Target, a bacterial VRR-NUC domain protein: MFKNELKEKDIEKYLRDEIKKVGGIAYKFVSPGNAGVPDRLVLLPGRWSFFVELKAPGKKTRAVQDRQIRKIRNLDFSVLIIDSKKQVDDLVKMIKHHLGVDKNNGIHTT

Starting minibinder, 91 residues: MEVTIWALFEENGKPRLANESYEVSSEEELLKAVDKFLKENPKFFEFSISAEDKELYILPSKDGNAEEARKIVSEYIEEFFKGEKVYVILN

Structure prediction before any mutation:
């Protein structure tokens, strides 16, 4: 098993677990016949959703992925590109702030 | 270094997220990346620039705009590159 595949799988698990902690679901997204669709559909409370494309650290999206990402964004859906646990943490911080789950914790941040 | 720029904004009454990563090696390159990002994402509630141990976070603004964000980035860009975590709260 190649190092990059292991690291992407680690980031995938981390994303899934952290989204679950904020009350969401990060489903694997598959569209047979449509190569390059994003890896995950994230669903959050309040009818909030977005796609996530996961990459091994330092890897860029390929042309087929770029085309699908552009098509989805042209329909006003968000597609995020995440290649690190740090970026998952960044995302979760924004989610918590928007959902208000961090309002009391903002006084006593840990 | 690789920086990731994030925005949370509202479009048609719904929250939207955007991120983009850029390879930057200077303050000038970071400002150009911010300008490019803000051209595509001109309004936001929240805005951040993140790297391994660096962060600039602008919170919250329902009507946040590219000009305001750009000024704040310029004001704190030296602190950001030094590795300080900068949090700016808009009233």
């Amino acid at each position: 098993m190649f190092k990059n595949e292991l690291k992407e799988k680690d980031i995938e698990k981390y994303l899934r677990d952290e989204i679950k902690k904020v009350g969401g679901i990060a489903y694997k997204f598959v569209s047979p016949g449509n190569a390059g669709v994003p890896d995950r559909l994230v669903l959050l409370p309040g009818r909030w959703s977005f796609f996530v494309e996961l990459k091994a650290p330092g890897k860029k999206t390929r042309a087929v992925q770029d085309r699908q990402i552009r098509k989805i964004r042209n329909l006003d859906f968000s597609v995020l590109i995440i290649d690190s646990k740090k970026q998952v943490d960044d995302l979760v911080k924004m989610i918590k702030h928007h959902l208000g789950v961090d309002k009391n914790n903002g006084i006593h941040t840990t | 270094m690789e920086v990731t720029i994030w925005a949370l904004f509202e479009e048609n009454g719904k929250p939207r997220l955007a991120n983009e990563s850029y390879e930057v090696s200077s303050e000038e390159e970071l400002l150009k990346a911010v300008d490019k990002f803000l051209k595509e994402n001109p309004k936001f509630f929240e805005f951040s620039i993140s790297a391994e141990d660096k962060e600039l976070y602008i919170l919250p603004s329902k009507d946040g705009n590219a000009e305001e964000a750009r000024k704040i980035v310029s004001e704190y860009i030296e602190e950001f590159f030094k590795g300080e975590k900068v949090y700016v709260i808009l009233n």

The target site combined strands carrying Trp48, Phe50 and Leu80 with a helix presenting Gln87, Asp90, Met94 and His97. The binder faced it with its own strands. All structures and binding effects here were computed, and none is an experimental result. Each variant was compared with the reference, the best design up to that point.

## Variant 1: positions 2 and 46

Binder glutamate 2 was changed to isoleucine and glutamate 46 to serine. Glu2 had sat near the target's like-charged Asp83, while Glu46 had leaned on and hydrogen-bonded to target His97. The pair underperformed in silico. No reliable bound structure emerged, so neither change could be singled out.

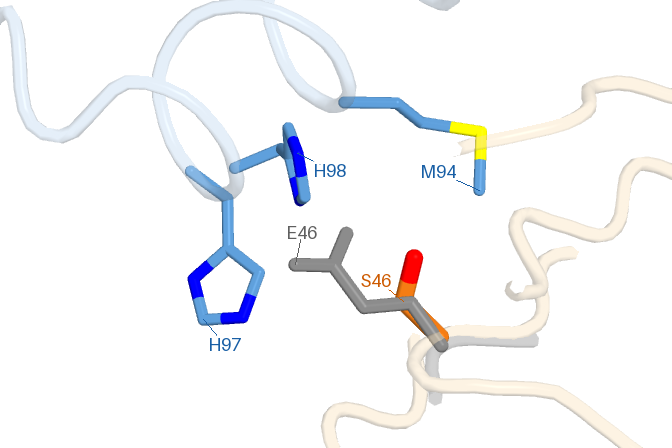
Glutamate 46 to serine beside Met94, His97 and His98, with the old side chain gray, the new one orange and target residues blue. These views use one predicted model apiece and draw its polar contacts as dashes; the description keeps to bonds found in a majority of the models.

## Variant 2: positions 6 and 46

This variant combined tryptophan 6 to tyrosine with glutamate 46 to phenylalanine. Trp6 had rested against target Leu80, Gln87, Asp90, Leu91 and Met94, hydrogen-bonding to Asp90, and Glu46 had engaged target His97. Predicted binding was far weaker. The complex was too uncertain to interpret, though a smaller ring plausibly covered less of Trp6's broad patch.

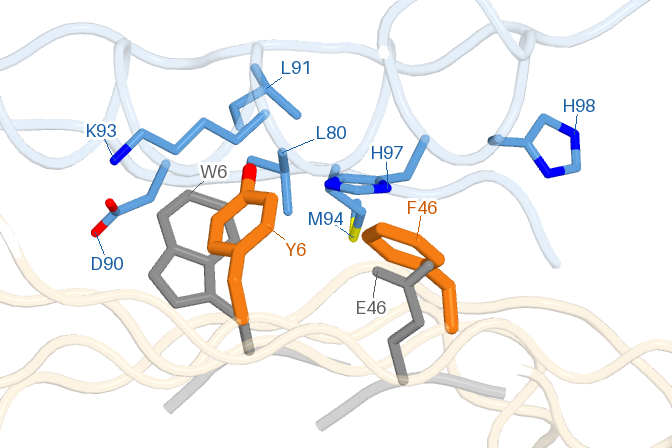
Tryptophan 6 to tyrosine and glutamate 46 to phenylalanine, near target Leu80, Asp90, Met94 and His97.

## Variant 3: positions 16 and 17

Arginine 16 went to lysine and leucine 17 to tyrosine. Arg16 had hydrogen-bonded to target Ser78 and the Asp76 backbone, while Leu17 had nestled among target Trp48, Phe50 and Leu80. The variant ranked far worse and could not be placed with confidence. Tyrosine may have been too bulky and polar for that pocket, and lysine lacks arginine's spread of hydrogen-bond donors.

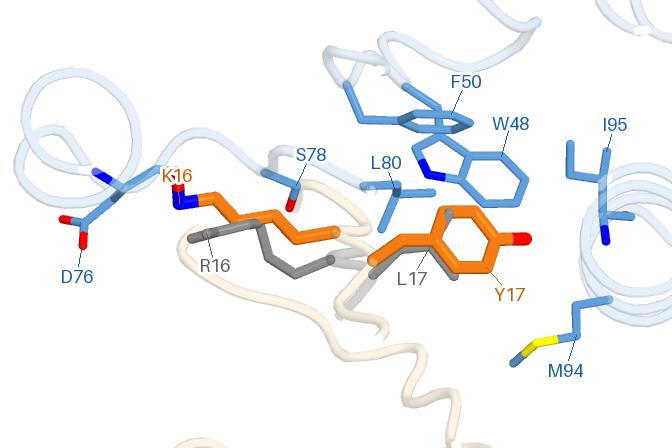
Leucine 17 to tyrosine and arginine 16 to lysine, near target Trp48, Phe50, Asp76 and Ser78.

## Variant 4: position 19

Asparagine 19, which touched target Leu80 and hydrogen-bonded to the Ile81 backbone, was changed to leucine. This was predicted to diminish binding sharply. No dependable contacts were available, but leucine's branched, nonpolar tip may have fitted poorly against the target's strand backbone.

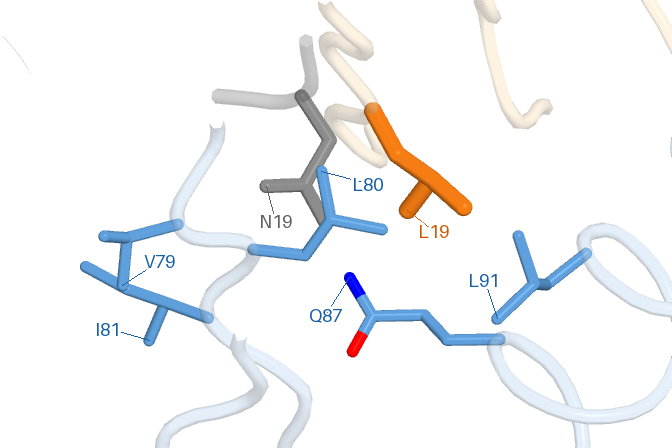
Asparagine 19 to leucine, beside target Val79, Leu80 and Ile81.

## Variant 5: position 4

Threonine 4 to leucine replaced a hydrogen-bond partner of target Gln87. The variant ranked worse, and its binding geometry was unresolved. Losing the hydroxyl was one possible cause, and losing threonine's preference for strands was another.

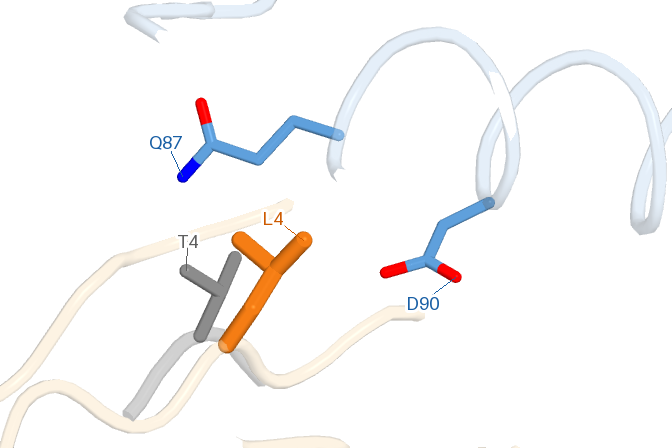
Threonine 4 to leucine, beside target Gln87 and Asp90.

## Variant 6: positions 15 and 19

Proline 15 to alanine came with asparagine 19 to phenylalanine. Pro15 had lain against target Trp48 and His98, and Asn19 against target Leu80 and Ile81. Together they were predicted to be damaging. Without a trustworthy complex, lost proline packing and crowding by the phenyl ring both remained guesses.

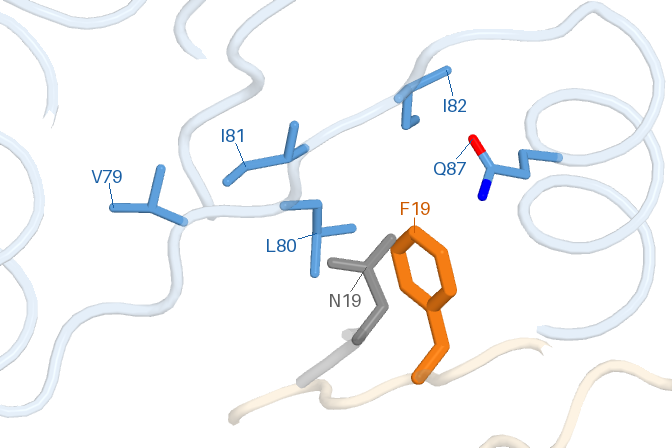
Asparagine 19 to phenylalanine, beside target Leu80, Ile81 and Ile82.

## Variant 7: position 6

Tryptophan 6 to tyrosine was tried alone, on the target patch spanning Leu80 and Met94. It underperformed in silico and gave no credible bound arrangement. Another aromatic ring was apparently no substitute for the larger indole. The drop was smaller than in variant 2, suggesting that Phe46 had added to the cost there.

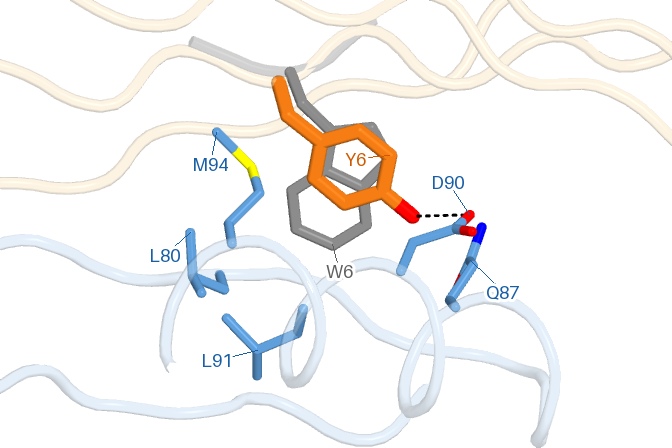
Tryptophan 6 to tyrosine, among target Leu80, Gln87, Asp90, Leu91 and Met94.

## Variant 8: positions 47 and 57

The changes were phenylalanine 47 to tryptophan and tyrosine 57 to phenylalanine. Phe47 had only grazed target Met94, whereas Tyr57 had rested on target Lys93 and Met94. Predicted binding was weaker. The binder's placement was uncertain, and the contacts offered no explanation.

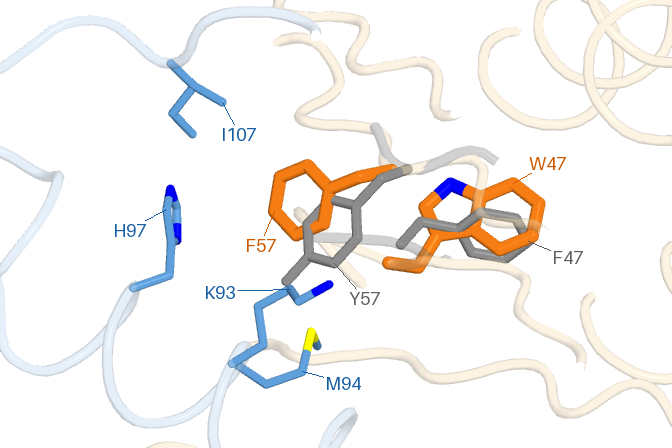
Tyrosine 57 to phenylalanine and phenylalanine 47 to tryptophan, near target Lys93, Met94, His97 and Ile107.

## Variant 9: position 17

Leucine 17 was changed to isoleucine in the pocket formed by target Trp48, Phe50 and Leu80. The change was predicted to be tolerated, ranking about level, and was not kept. Ile17 retained those contacts and the backbone hydrogen bond to target Ser78. It also reached target Met94, but binder Trp6 lost touch with target Leu80, so gain and loss may have cancelled.

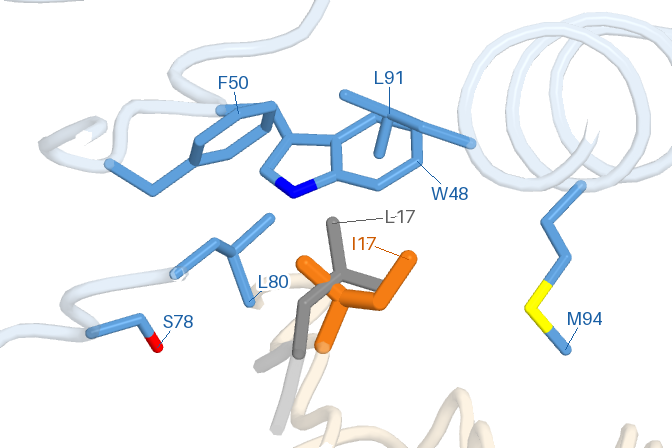
Leucine 17 to isoleucine, among target Trp48, Phe50, Leu80 and Met94.

## Variant 10: positions 17 and 51

Leucine 17 to tyrosine was paired with alanine 51 to aspartate. Leu17 had occupied the hydrophobic pocket, while Ala51 had just brushed target Lys86. This variant underperformed badly in silico, leaving no reliable interface to inspect. Tyr17, shared with variant 3, was the natural suspect, although it was never tested alone.

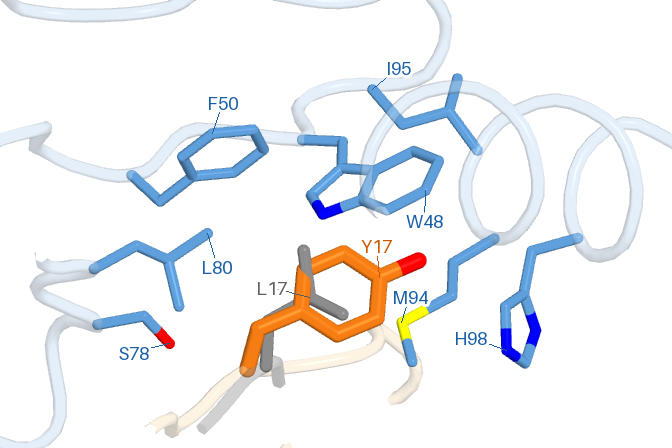
Leucine 17 to tyrosine, among target Trp48, Phe50, Leu80 and Met94.

## Variant 11: positions 19 and 52

Asparagine 19 to leucine was combined with glutamate 52 to tryptophan. Asn19 had bonded to the target's Ile81 backbone, and Glu52, in a loop, had made only marginal contact with target Lys86. The result ranked far worse, again without a convincing complex. Leu19 alone had behaved similarly, and Trp52 evidently did not rescue it.

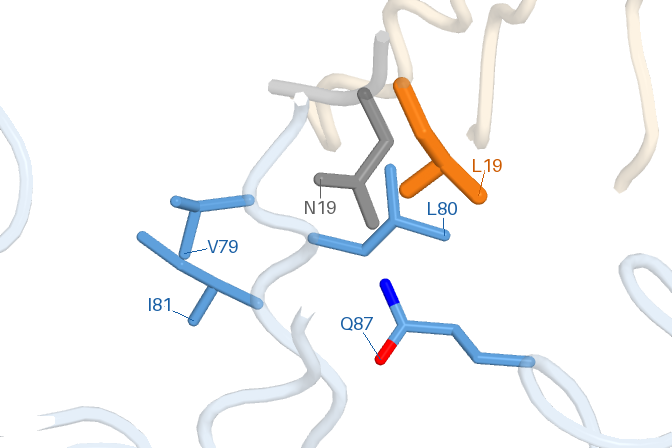
Asparagine 19 to leucine, beside target Val79, Leu80, Ile81 and Gln87.

## Variant 12: position 46

Glutamate 46, the partner of target His97, was changed to glutamine. This outperformed the starting design in silico and became the reference. Gln46 stayed against His97, added packing with target Met94 and hydrogen-bonded to that residue's backbone. An amide can donate a hydrogen bond to a backbone carbonyl, which a carboxylate cannot, and this probably helped. The serine and phenylalanine tried earlier lacked the reach and the donor, respectively.

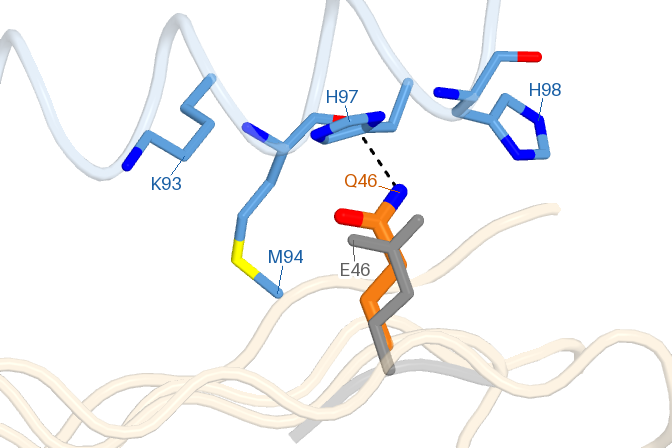
Glutamate 46 to glutamine, beside target Lys93, Met94, His97 and His98.

## Variant 13: positions 11 and 48

Glutamate 11 went to histidine and serine 48 to leucine. Glu11 had been close to the target's acidic Asp76, and Ser48 had made no consistent target contact. The pair was predicted to boost binding, and both were carried forward.

Leu48 settled against target Asp90 and Met94, while His11 scarcely met Asp76. Binder Pro15 gained a backbone hydrogen bond to target Trp48, Arg16 reached target Phe77 and Leu17 reached Met94, though binder Ile89 left target Ile107. Added hydrophobic packing and reduced charge repulsion could both have contributed.

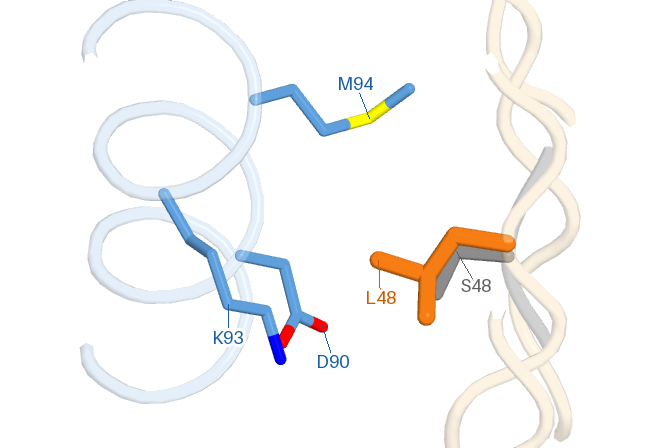
Serine 48 to leucine, beside target Asp90, Lys93 and Met94.

## Variant 14: positions 2 and 50

Glutamate 2 to valine accompanied serine 50 to lysine. Glu2 had neighboured target Asp83, and Ser50 had hydrogen-bonded to target Lys86 and Asp90. Predicted binding was weaker, so the reference stood.

Val2 found no lasting partner. Lys50 formed a salt bridge with Asp90 but approached the target's positive Lys93, and binder Trp6 lost its contact with target Leu80. On this mixed-charge helix, the salt bridge may not have repaid the repulsion and the loss of serine's hydrogen bonds, although Val2 could also have mattered.

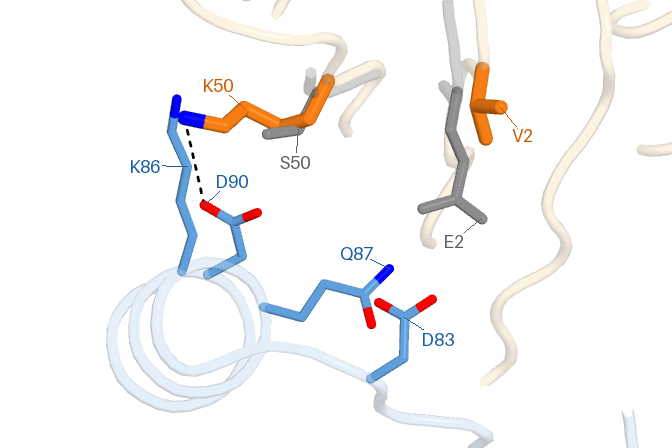
Serine 50 to lysine and glutamate 2 to valine, near target Asp83, Lys86, Gln87 and Asp90.

## Variant 15: positions 11 and 87

Histidine 11 was changed to valine and tyrosine 87 to glutamate. His11 had lightly touched target Asp76, and binder Tyr87 had lacked any persistent target contact. The combination was predicted to be advantageous and became the reference. Neither new residue steadily engaged the target, and binder Arg16 lost its packing with target Asp76 and Phe77 and its hydrogen bond to Ser78. The contacts did not explain the gain.

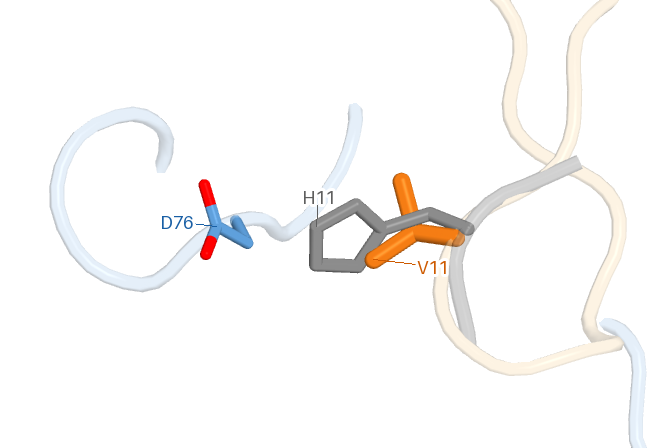
Histidine 11 to valine, beside target Asp76.

## Variant 16: position 19

Asparagine 19 to methionine altered the residue lying on target Leu80 and bonded to the Ile81 backbone. Predicted binding was essentially unchanged, and Asn19 stayed. Met19 packed against both target residues without that bond. Binder Trp6 regained a hydrogen bond to target Asp90, while Gln46 lost one to target His97. The backbone bond thus seemed replaceable, perhaps because flexible methionine fitted where leucine and phenylalanine could not, though those were tested in the starting design.

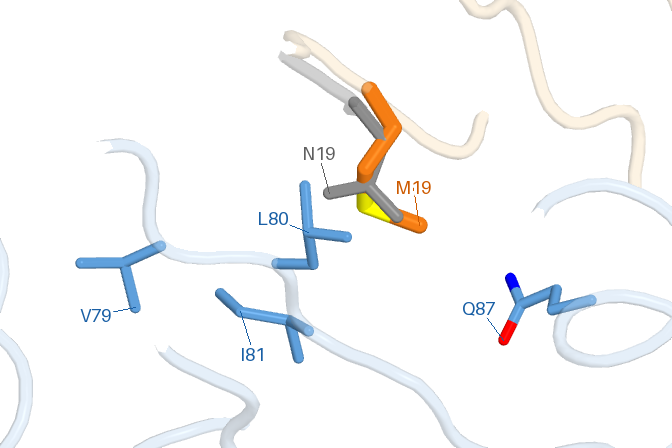
Asparagine 19 to methionine, beside target Val79, Leu80, Ile81 and Gln87.

## Variant 17: positions 6 and 15

Tryptophan 6 went to threonine and proline 15 to serine. Trp6 had covered target Leu80, Ile82, Gln87, Asp90, Leu91 and Met94, and Pro15 had met target Trp48 and His98. The variant ranked worse and was dropped.

Thr6 reached only Met94, whereas Ser15 kept the Trp48 contacts and hydrogen-bonded to His98. Target Met94 gained contact with binder Tyr57 but lost it with Leu17. The missing indole was the likelier cause, in line with variant 7, but these changes were not separated.

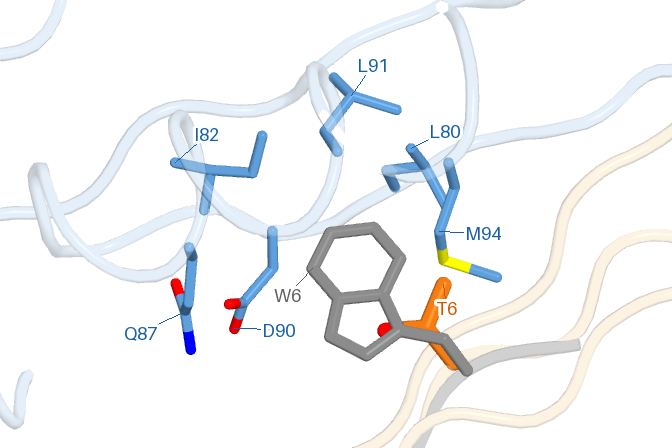
Tryptophan 6 to threonine, among target Leu80, Ile82, Leu91 and Met94.

## The best design and what the target favored

The best design was variant 15: MEVTIWALFEVNGKPRLANESYEVSSEEELLKAVDKFLKENPKFFQFLISAEDKELYILPSKDGNAEEARKIVSEYIEEFFKGEKVEVILN

It ranked far better than the start and carried glutamate 11 to valine, glutamate 46 to glutamine, serine 48 to leucine and tyrosine 87 to glutamate.

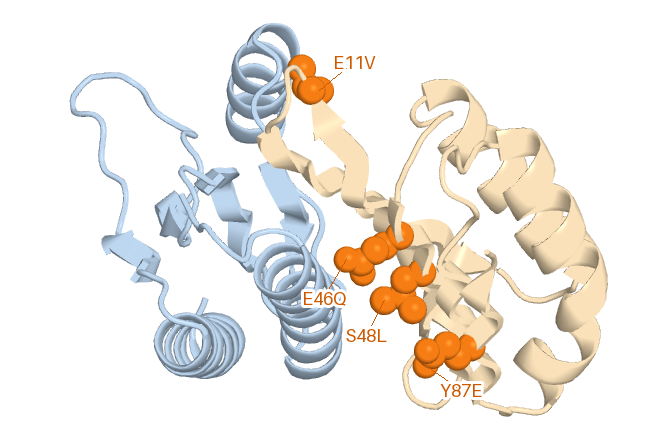
The whole final complex, with the target pale blue, the binder pale orange and side chains that differ from the start as orange spheres.

The predictions favored a hydrophobic centre on the binder: tryptophan at 6 spanning the target's strand and helix, and leucine or isoleucine at 17 against target Trp48, Phe50 and Leu80. Leucine at 48, over target Met94, was favored together with removing the negative charge at binder position 11, near target Asp76.

Around that centre, they favored glutamine at 46 for the target's Met94 backbone and His97, threonine at 4 for target Gln87, and asparagine or methionine at 19 along target Leu80 and Ile81. Binder Pro15, Arg16, Ser50 and Tyr57 also looked worth keeping, though each was changed only in a pair.

The predictions argued against smaller residues at binder position 6 and leucine at 4 or 19. On paired evidence alone, they also discouraged tyrosine at 17, phenylalanine at 19 or 46, and lysine at 50 beside the target's Lys93.